# Mutating an antibody Fv against a bacterial DUF1830 domain-containing protein

The target was a bacterial DUF1830 domain-containing protein.

Target sequence: MSLGCCSYRNDDDRMVILRCFGSDGFYLERVIFPFEVLNFVAPPEAEVEIWSHSIGSPELVATHPIRELVAPEPAELVNSN

Starting Fv, numbered sequentially along each chain: VH: QVQLQESGPGLVKPSETLSLTCTVSGFSVSDASLHWVRQAPGKGLEWLGVIRYGEPATYNTPFTSRLTISVDTSKNQFSLKLSSVTAADTAVYYCARRSNFVILHWGQGTLVTVSS VL: EIVLTQSPDFQSVTPKEKVTITCRASQSVSNQLHWYQQKPDQSPKLLIKHVSTLLSGIPSRFSGSGSGTDFTLTINSLEAEDAATYYCQQRRLSYYTFGQGTKLEIK

Predicted complex (target, then binder):
């Protein structure tokens, strides 16, 4: 299916792991350093999970449907809600 | 130790600009997610906005035309300006910092009264 | 915009009793639902993050649960120092909202 441009900003002082699950076996996993932005592509029905990267057990800290992360322009990517 | 402290005038006249500064220690404002929250007397907490250095601020919708949050890295401070104030803007104002995925560290708060 | 509605607004409670405070979101939220305690003339204090995770130093009588739009904070055996106002708070991307608050007073 078609892939759209997406962006996620890590607003935290800790490293996180982004996991993105889509239909037809789409899967993306990336580390995002503190305060950095990940730009990526994903299908519109995908779901994103944000996990802590800590010495103990990783913890799910957020989930997002991909539509919350799609941004049509660079300036709106930074401030997307 | 992480600390935040609000400062500014306690009394502001209607129609003027409310201006507050948060002085921080134990972290750099250039490496933080920085918040303002207020609480009118006897009322609940109201989130005003957040800024990260180098990025545009995000504001609570009712305040987008009146509120400016800014960062001063040389003084390790961040600030709030709220224009055209009325009595409804009388509140305790808190600065706060996000850490460990939550708003975790808070200043002690400063009361600002809007009165003639 | 997500609105958080707490219930009740106010409750007078007897020590040692179980207290339940609810928070309902206008839309489904992820696990970014947190609980704060605020005592008179003090700054808010985080009690529970991500629905159910107690912060270090918070007594085990506090617990949180819920999913979707419905969340609860429970105090299993109320202590006198638990008299305070409690707020739920959510985050979606860079946008934050608080519930209106629930004030607990000792009988």
């Amino acid at each position: 299916m078609s892939l759209g441009c997406c962006s996620y900003r890590n607003d935290d002082d800790r490293m996180v792991i982004l996991r993105c699950f889509g239909s037809d076996g789409f899967y993306l996993e990336r580390v995002i350093f503190p305060f950095e932005v990940l730009n990526f592509v994903a299908p519109p029905e995908a779901e994103v999970e944000i996990w802590s990267h800590s010495i103990g057990s990783p913890e799910l800290v957020a989930t997002h449907p991909i539509r919350e992360l799609v941004a049509p322009e660079p300036a709106e990517l930074v401030n997307s809600n | 130790q992480v600390q935040l402290q609000e400062s500014g005038p306690g009394l502001v006249k209607p129609s003027e600009t409310l201006s507050l500064t948060c002085t921080v220690s134990g972290f750099s404002v250039s490496d933080a997610s920085l918040h303002w929250v207020r609480q009118a007397p006897g009322k609940g907490l109201e989130w005003l906005g957040v800024i990260r250095y180098g990025e545009p601020a995000t504001y609570n919708t009712p305040f987008t035309s009146r509120l400016t949050i800014s960062v001063d890295t040389s003084k390790n401070q961040f600030s709030l300006k709220l224009s055209s104030v009325t009595a409804a803007d009388t509140a305790v104002y808190y600065c706060a910092r996000r850490s460990n995925f939550v708003i975790l560290h808070w200043g002690q708060g400063t009361l600002v009264t809007v009165s003639s | 915009e997500i609105v958080l509605t707490q219930s009740p607004d106010f409750q007078s409670v007897t020590p040692k009793e179980k207290v339940t405070i609810t928070c309902r979101a206008s839309q489904s939220v992820s696990n970014q639902l947190h609980w704060y305690q605020q005592k008179p003339d003090q700054s808010p204090k985080l009690l529970i993050k991500h629905v159910s995770t107690l912060l270090s130093g918070i007594p085990s009588r506090f617990s949180g649960s819920g999913s979707g739009t419905d969340f609860t904070l429970t105090i299993n055996s109320l202590e006198a120092e638990d008299a305070a106002t409690y707020y739920c708070q959510q985050r979606r991307l860079s946008y934050y909202t608080f519930g209106q608050g629930t004030k607990l007073e000792i009988k």

All structures and binding outcomes here were computed, and none was measured.

## Light Asn31Gly/Arg91His

Light Asn31Gly/Arg91His left predicted binding about the same and was not kept. Light Gly31 gave up a hydrogen bond to the target's Leu60 backbone and contact with its Val61, while light His91 lost the salt bridge to target Asp11. New contacts elsewhere, including a hydrogen bond from light Ser30 to the target's Thr63 backbone, may have compensated.

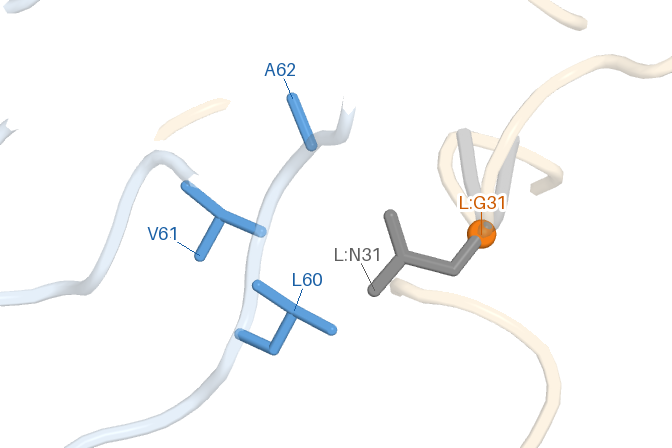
Light Asn31Gly, with the old residue gray, the new one orange, and target Leu60, Val61 and Ala62 blue. In every panel, a dashed line is a polar contact in that particular model; the text goes by what most predictions agree on, which may be fewer bonds.

## Heavy Phe101Asn / light Tyr95Leu

Heavy Phe101Asn with light Tyr95Leu gave a far poorer predicted binder, which could not be placed reliably. Heavy Phe101, in CDR-H3, had nestled among target Asp12, Arg14, Val16, Ser52 and Val61, whereas light Tyr95 had no persistent contact. Putting a small polar group on that partly hydrophobic patch seemed the likelier cause.

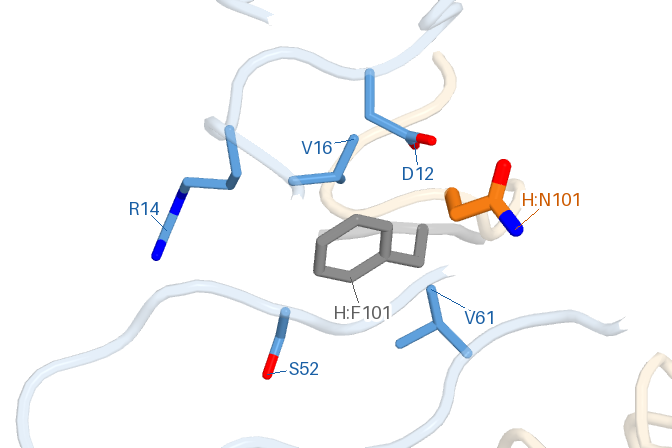
Heavy Phe101Asn superimposed on the earlier complex, with target Arg14, Val16 and Val61.

## Heavy Pro56Ser/Asn100Glu

Heavy Pro56Ser/Asn100Glu was predicted to bind much like the start, which remained the running best. Heavy position 56 made no lasting contact either way. Heavy Glu100 replaced a hydrogen bond to target Arg14 with packing and a salt bridge, but pairing those charges brought no evident benefit.

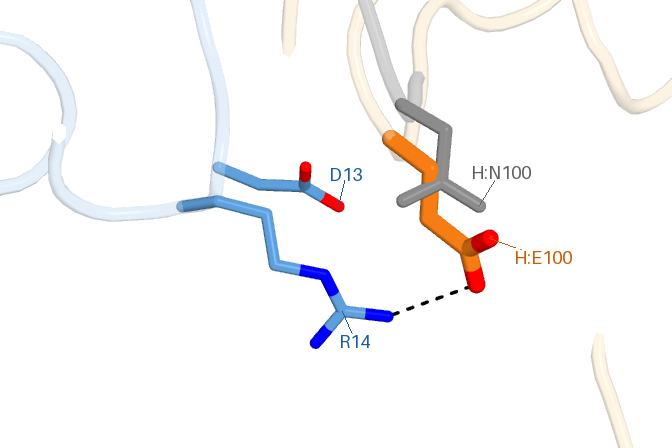
Heavy Asn100Glu beside target Asp13 and Arg14.

## Light Gln32Glu/Leu93Gln

Light Gln32Glu/Leu93Gln made a comparable predicted binder and was set aside. Light Glu32 still rested against target Ala62. Light Gln93 exchanged packing against target His64 and Glu68 for a hydrogen bond to the latter's backbone, apparently an even trade.

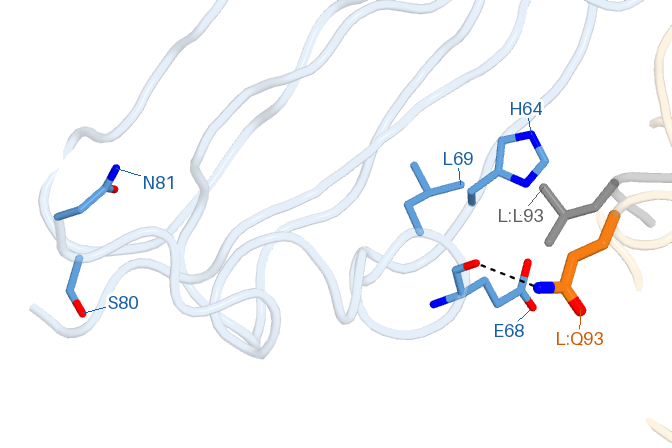
Light Leu93Gln near target His64, Glu68 and Leu69.

## Heavy Phe101Lys / light Tyr95Leu

Predicted binding was far poorer with heavy Phe101Lys and light Tyr95Leu, and no trustworthy arrangement emerged. A charged lysine probably suited target Val16 and Val61 less well than the ring had, although the accompanying light mutation again prevented a clean attribution.

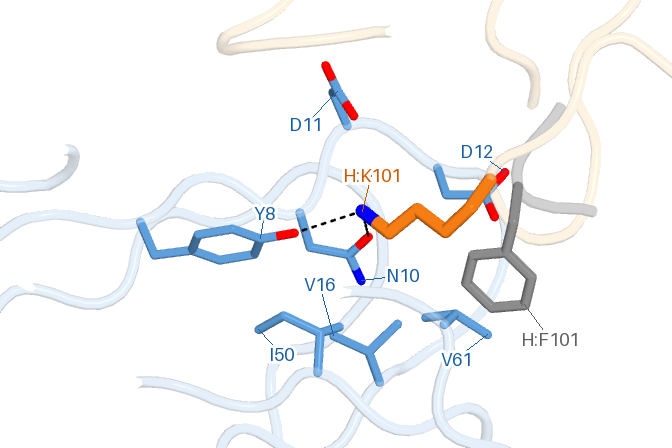
Heavy Phe101Lys with target Asp12, Val16 and Val61.

## Light Arg91Lys/Ser94Thr

Light Arg91Lys/Ser94Thr changed predicted binding little, so the start stayed in place. Light Lys91 preserved the salt bridge to target Asp11. Light Thr94 lost the hydrogen bond to target Arg9, perhaps offset by gains such as a salt bridge between light Lys49 and target Glu59.

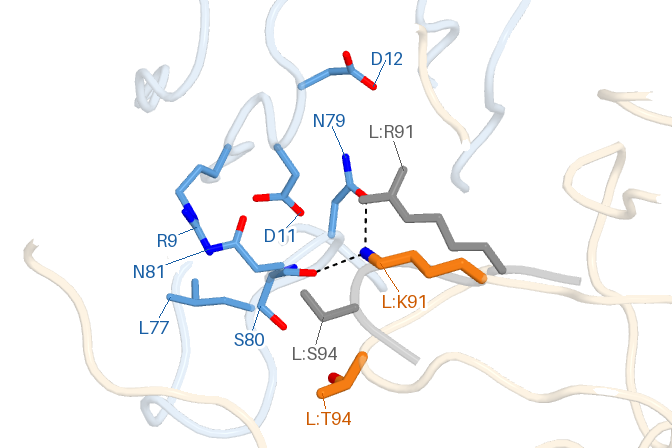
Light Arg91Lys/Ser94Thr with target Arg9, Asp11 and Ser80.

## Heavy Arg98Met / light Leu93Phe

Combining heavy Arg98Met and light Leu93Phe produced a poorer predicted binder of uncertain placement. Methionine could not reproduce the salt bridge from heavy Arg98 to target Asp12. The bulkier light Phe93 may also have fitted badly where leucine had met target His64 and Glu68.

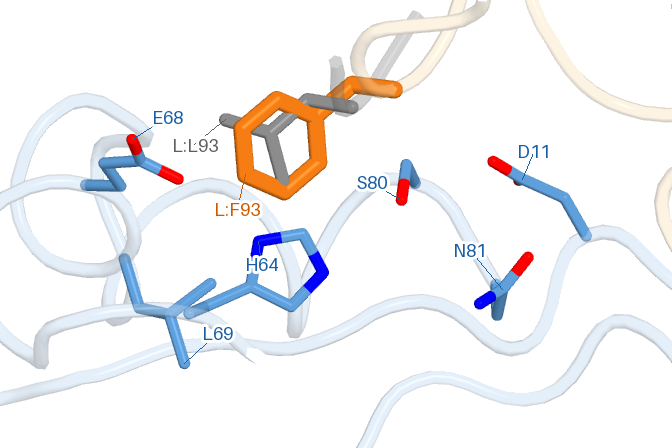
Light Leu93Phe near target His64 and Glu68.

## Heavy Ser99Thr / light Ser30Arg

Heavy Ser99Thr with light Ser30Arg gave a better predicted binder, which became the running best. In CDR-L1, light Ser30 had simply leaned on target Thr63. Arginine added a hydrogen bond to it, contact with target Pro65 and a salt bridge to target Glu47. Since heavy Thr99 merely kept the hydrogen bond to target Asp13, arginine's reach and charge were the likelier explanation. Elsewhere, light Lys49 paired with target Glu59, while heavy Arg52 and Asn100 lost hydrogen bonds.

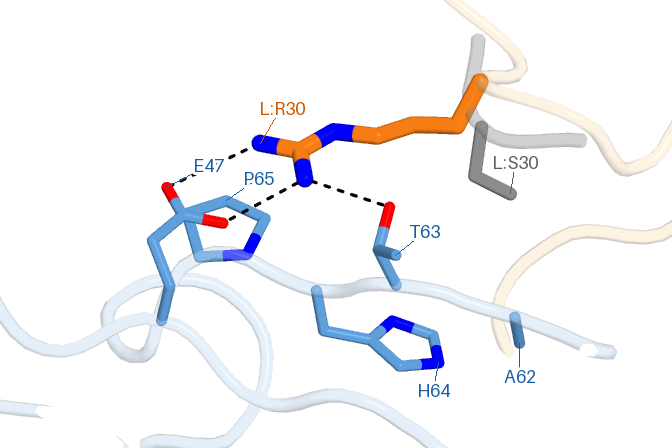
Light Ser30Arg with target Glu47, Thr63 and Pro65.

## Heavy Arg52Val/Glu55Asp

Heavy Arg52Val/Glu55Asp, in CDR-H2, made a better predicted binder and was carried forward. Heavy Arg52 had held its positive charge near target Arg9; valine removed that charge while still touching target Phe35. The shorter heavy Asp55 retained the salt bridge to target Arg9 and also packed against it. Relieved repulsion and a closer fit could both have helped.

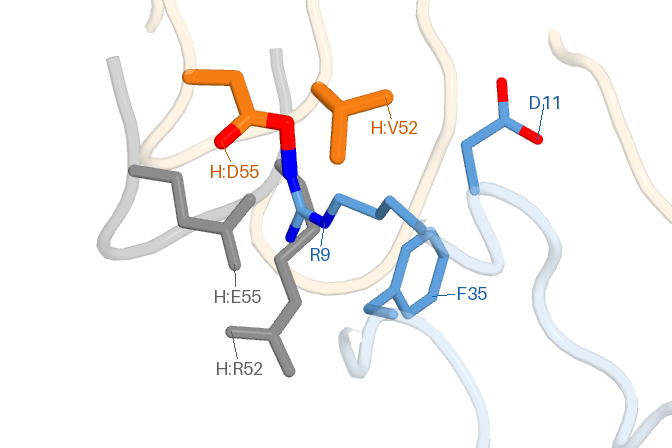
Heavy Arg52Val/Glu55Asp with target Arg9, Asp11 and Phe35.

## Heavy Asp55Glu/Arg98Asn

Heavy Asp55Glu/Arg98Asn was a far poorer predicted binder than the new running best. Heavy Arg98 had formed salt bridges with target Asp11 and Asp12, which the short, neutral asparagine only grazed. Heavy Glu55 touched target Arg9 but lost the salt bridge, so charge pairing probably suffered at both sites.

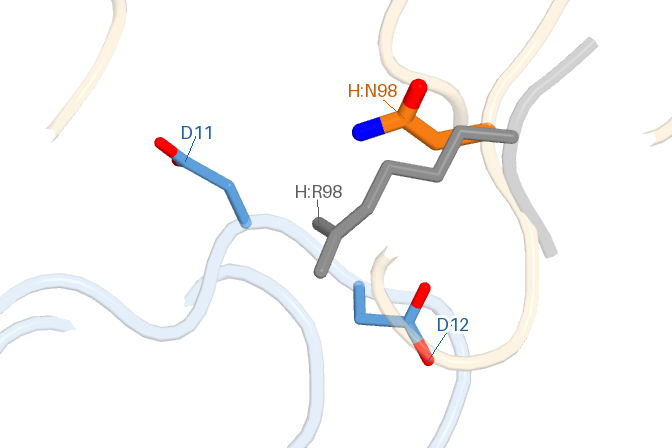
Heavy Arg98Asn beside target Asp11 and Asp12.

## Heavy Asp31Glu/Arg98Glu

With heavy Asp31Glu/Arg98Glu, predicted binding was far poorer and the complex could not be modelled with confidence. Heavy Asp31 had only brushed target Asp13 and Phe35. Suspicion therefore fell on heavy Glu98, whose negative charge would face target Asp11 and Asp12.

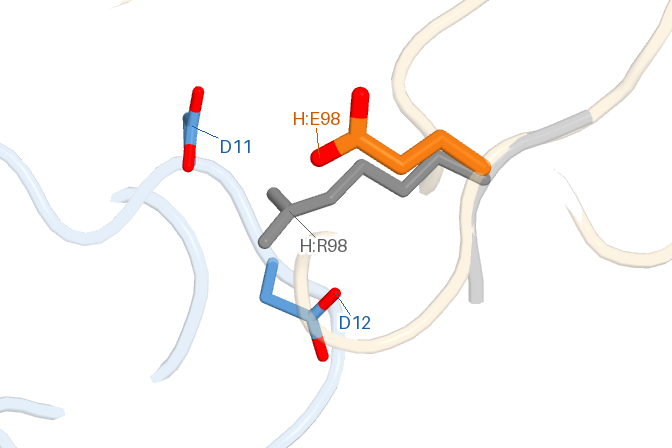
Heavy Arg98Glu overlaid on the earlier complex, with target Asp11 and Asp12.

## Heavy Asn100Arg / light Gln32Glu

Heavy Asn100Arg and light Gln32Glu yielded a better predicted binder that took over as the running best. Heavy Arg100 kept its backbone hydrogen bonds to target Asp12 and Asp13 and lay against target Arg14 despite their like charges. Light Glu32 settled onto target Ala62 and light Leu93 onto target His64, while heavy Arg98 lost its salt bridge to target Asp11. These mixed changes did not clearly explain the gain.

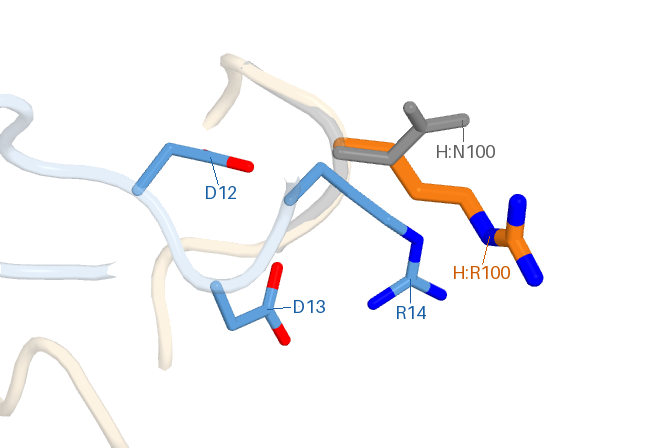
Heavy Asn100Arg with target Asp12, Asp13 and Arg14.

## Heavy Arg100Gln / light Arg30Ala

The variant carrying heavy Arg100Gln and light Arg30Ala was a poorer predicted binder. Heavy Gln100 preserved the backbone hydrogen bonds and packing. Light Ala30 touched target Thr63 but lost the hydrogen bond to it, along with the contacts to target Glu47 and Pro65. That again suggested, without isolating it, a contribution from light Arg30.

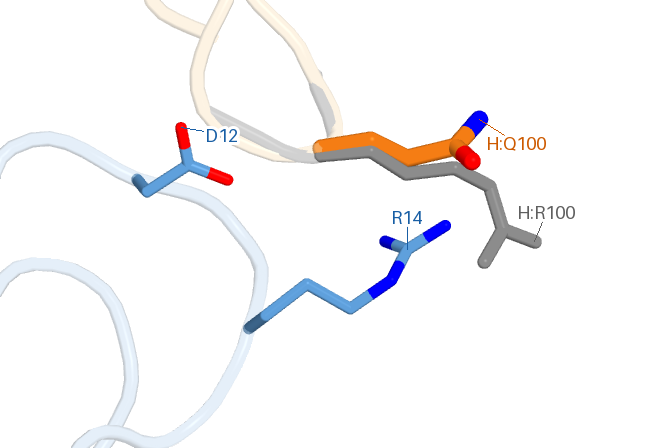
Heavy Arg100Gln beside target Asp12 and Arg14.

## Heavy Asp31Gly / light His50Asn

Heavy Asp31Gly plus light His50Asn made a far poorer predicted binder with no dependable placement. Light His50, in CDR-L2, had lain against target Val61 and hydrogen-bonded to its backbone, and asparagine may have been too small to do both. Heavy Asp31 was peripheral, though glycine there could have loosened CDR-H1.

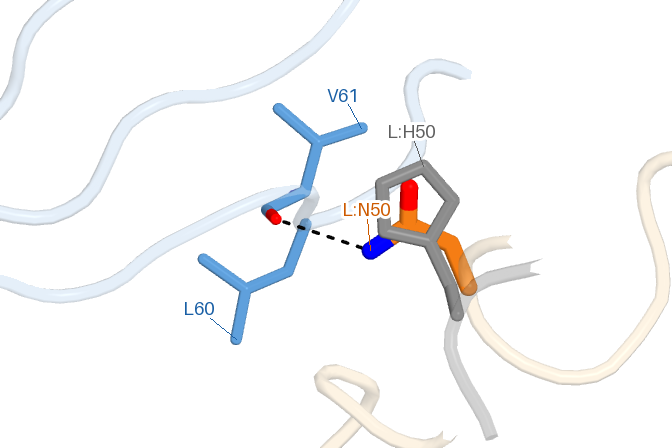
Light His50Asn with target Leu60 and Val61.

## Heavy Arg98Glu / light Arg91Lys

Predicted binding was far poorer after heavy Arg98Glu and light Arg91Lys, and the binding geometry was unresolved. Light Lys91 had earlier been tolerated and had paired with target Asp11. The likelier problem was charge reversal at heavy position 98, where arginine had paired with target Asp12.

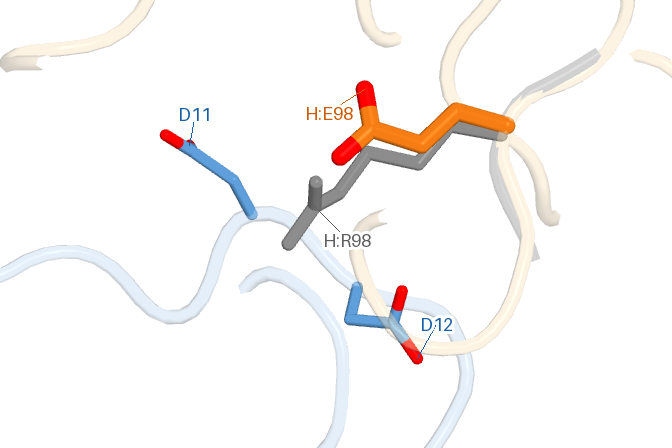
Heavy Arg98Glu superimposed on the earlier complex, near target Asp11 and Asp12.

## Heavy Arg97Lys / light Ser94Arg

Heavy Arg97Lys with light Ser94Arg was a poorer predicted binder. Heavy Lys97 maintained the salt bridge to target Asp13. Light Arg94 turned a hydrogen bond with target Asp11 into a salt bridge but brought positive charge near target Arg9, and heavy Arg98 and Thr99 lost hydrogen bonds. Those costs may have outweighed the new contacts.

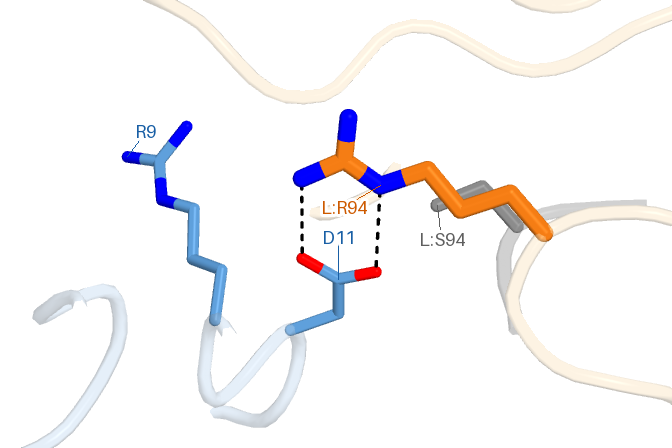
Light Ser94Arg with target Arg9 and Asp11.

## Heavy Phe101Met / light Glu32Ile

Heavy Phe101Met and light Glu32Ile resulted in a poorer predicted binder. Methionine preserved the ring's contacts except that with target Arg14. Light Ile32 spread across target Leu60, Val61 and Ala62, but neighbouring light Arg30 and Asn31 lost their polar contacts. Extra hydrophobic packing apparently did not repay these losses.

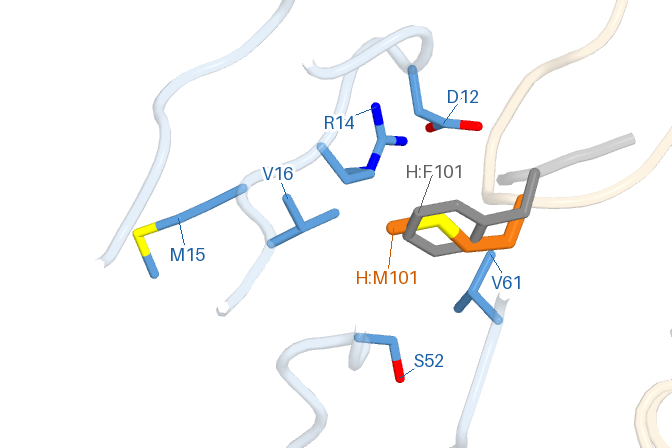
Heavy Phe101Met among target Arg14, Val16, Ser52 and Val61.

## Heavy Phe101Met / light Glu32Phe

Pairing heavy Phe101Met with light Glu32Phe gave a far poorer predicted binder than the running best, without a reliable model of the complex. Only light position 32 differed from the preceding variant, suggesting that an aromatic ring was too bulky beside target Ala62, at least alongside heavy Met101.

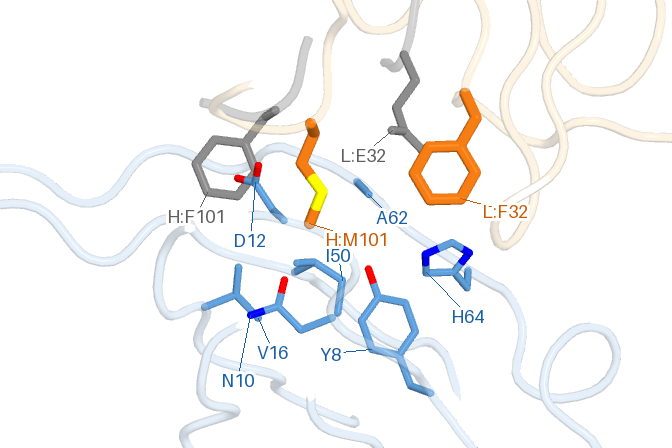
Heavy Phe101Met and light Glu32Phe with target Asp12, Val16, Ala62 and His64.

## The final design

The overall best carried heavy Arg52Val/Glu55Asp/Ser99Thr/Asn100Arg and light Ser30Arg/Gln32Glu. It was a far better predicted binder than the start, with a confidently modelled interface.

Final sequence: VH: QVQLQESGPGLVKPSETLSLTCTVSGFSVSDASLHWVRQAPGKGLEWLGVIVYGDPATYNTPFTSRLTISVDTSKNQFSLKLSSVTAADTAVYYCARRTRFVILHWGQGTLVTVSS VL: EIVLTQSPDFQSVTPKEKVTITCRASQSVRNELHWYQQKPDQSPKLLIKHVSTLLSGIPSRFSGSGSGTDFTLTINSLEAEDAATYYCQQRRLSYYTFGQGTKLEIK

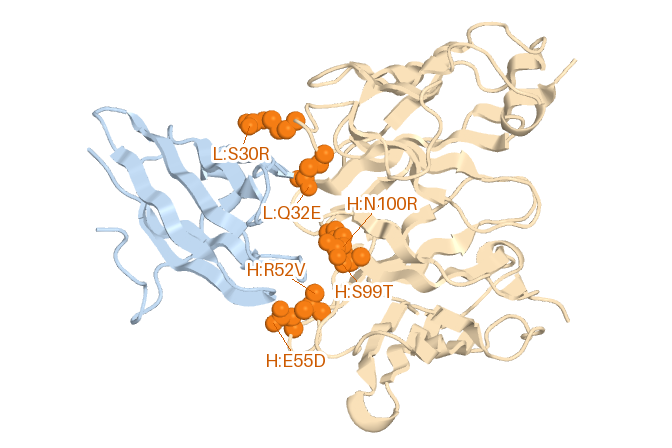
The final complex, with the target pale blue, the binder pale orange and side chains that differ from the start as orange spheres.

## What this target wants from a binder

The predictions favored a CDR-H3 that met the target's acidic Asp11–Asp13 loop with positive charge and hydrogen bonds, from heavy Arg97, Arg98 and Thr99, and set the aromatic heavy Phe101 against target Val16 and Val61. Every variant replacing heavy Arg98 or Phe101 fared worse, though each carried another mutation. Heavy position 100 bonded largely through its backbone and seemed more permissive.

Around that core, the models favored a long, positive side chain at light position 30 to reach target Glu47, and histidine at light position 50 against target Val61. Near target Arg9 and Phe35, they preferred a small hydrophobic residue at heavy position 52 together with a short acid at heavy position 55.

The changes to avoid, on these predictions, were a neutral or acidic residue at heavy position 98, a polar or charged one at heavy position 101, positive charge close to target Arg9, and hydrophobic bulk at light position 32.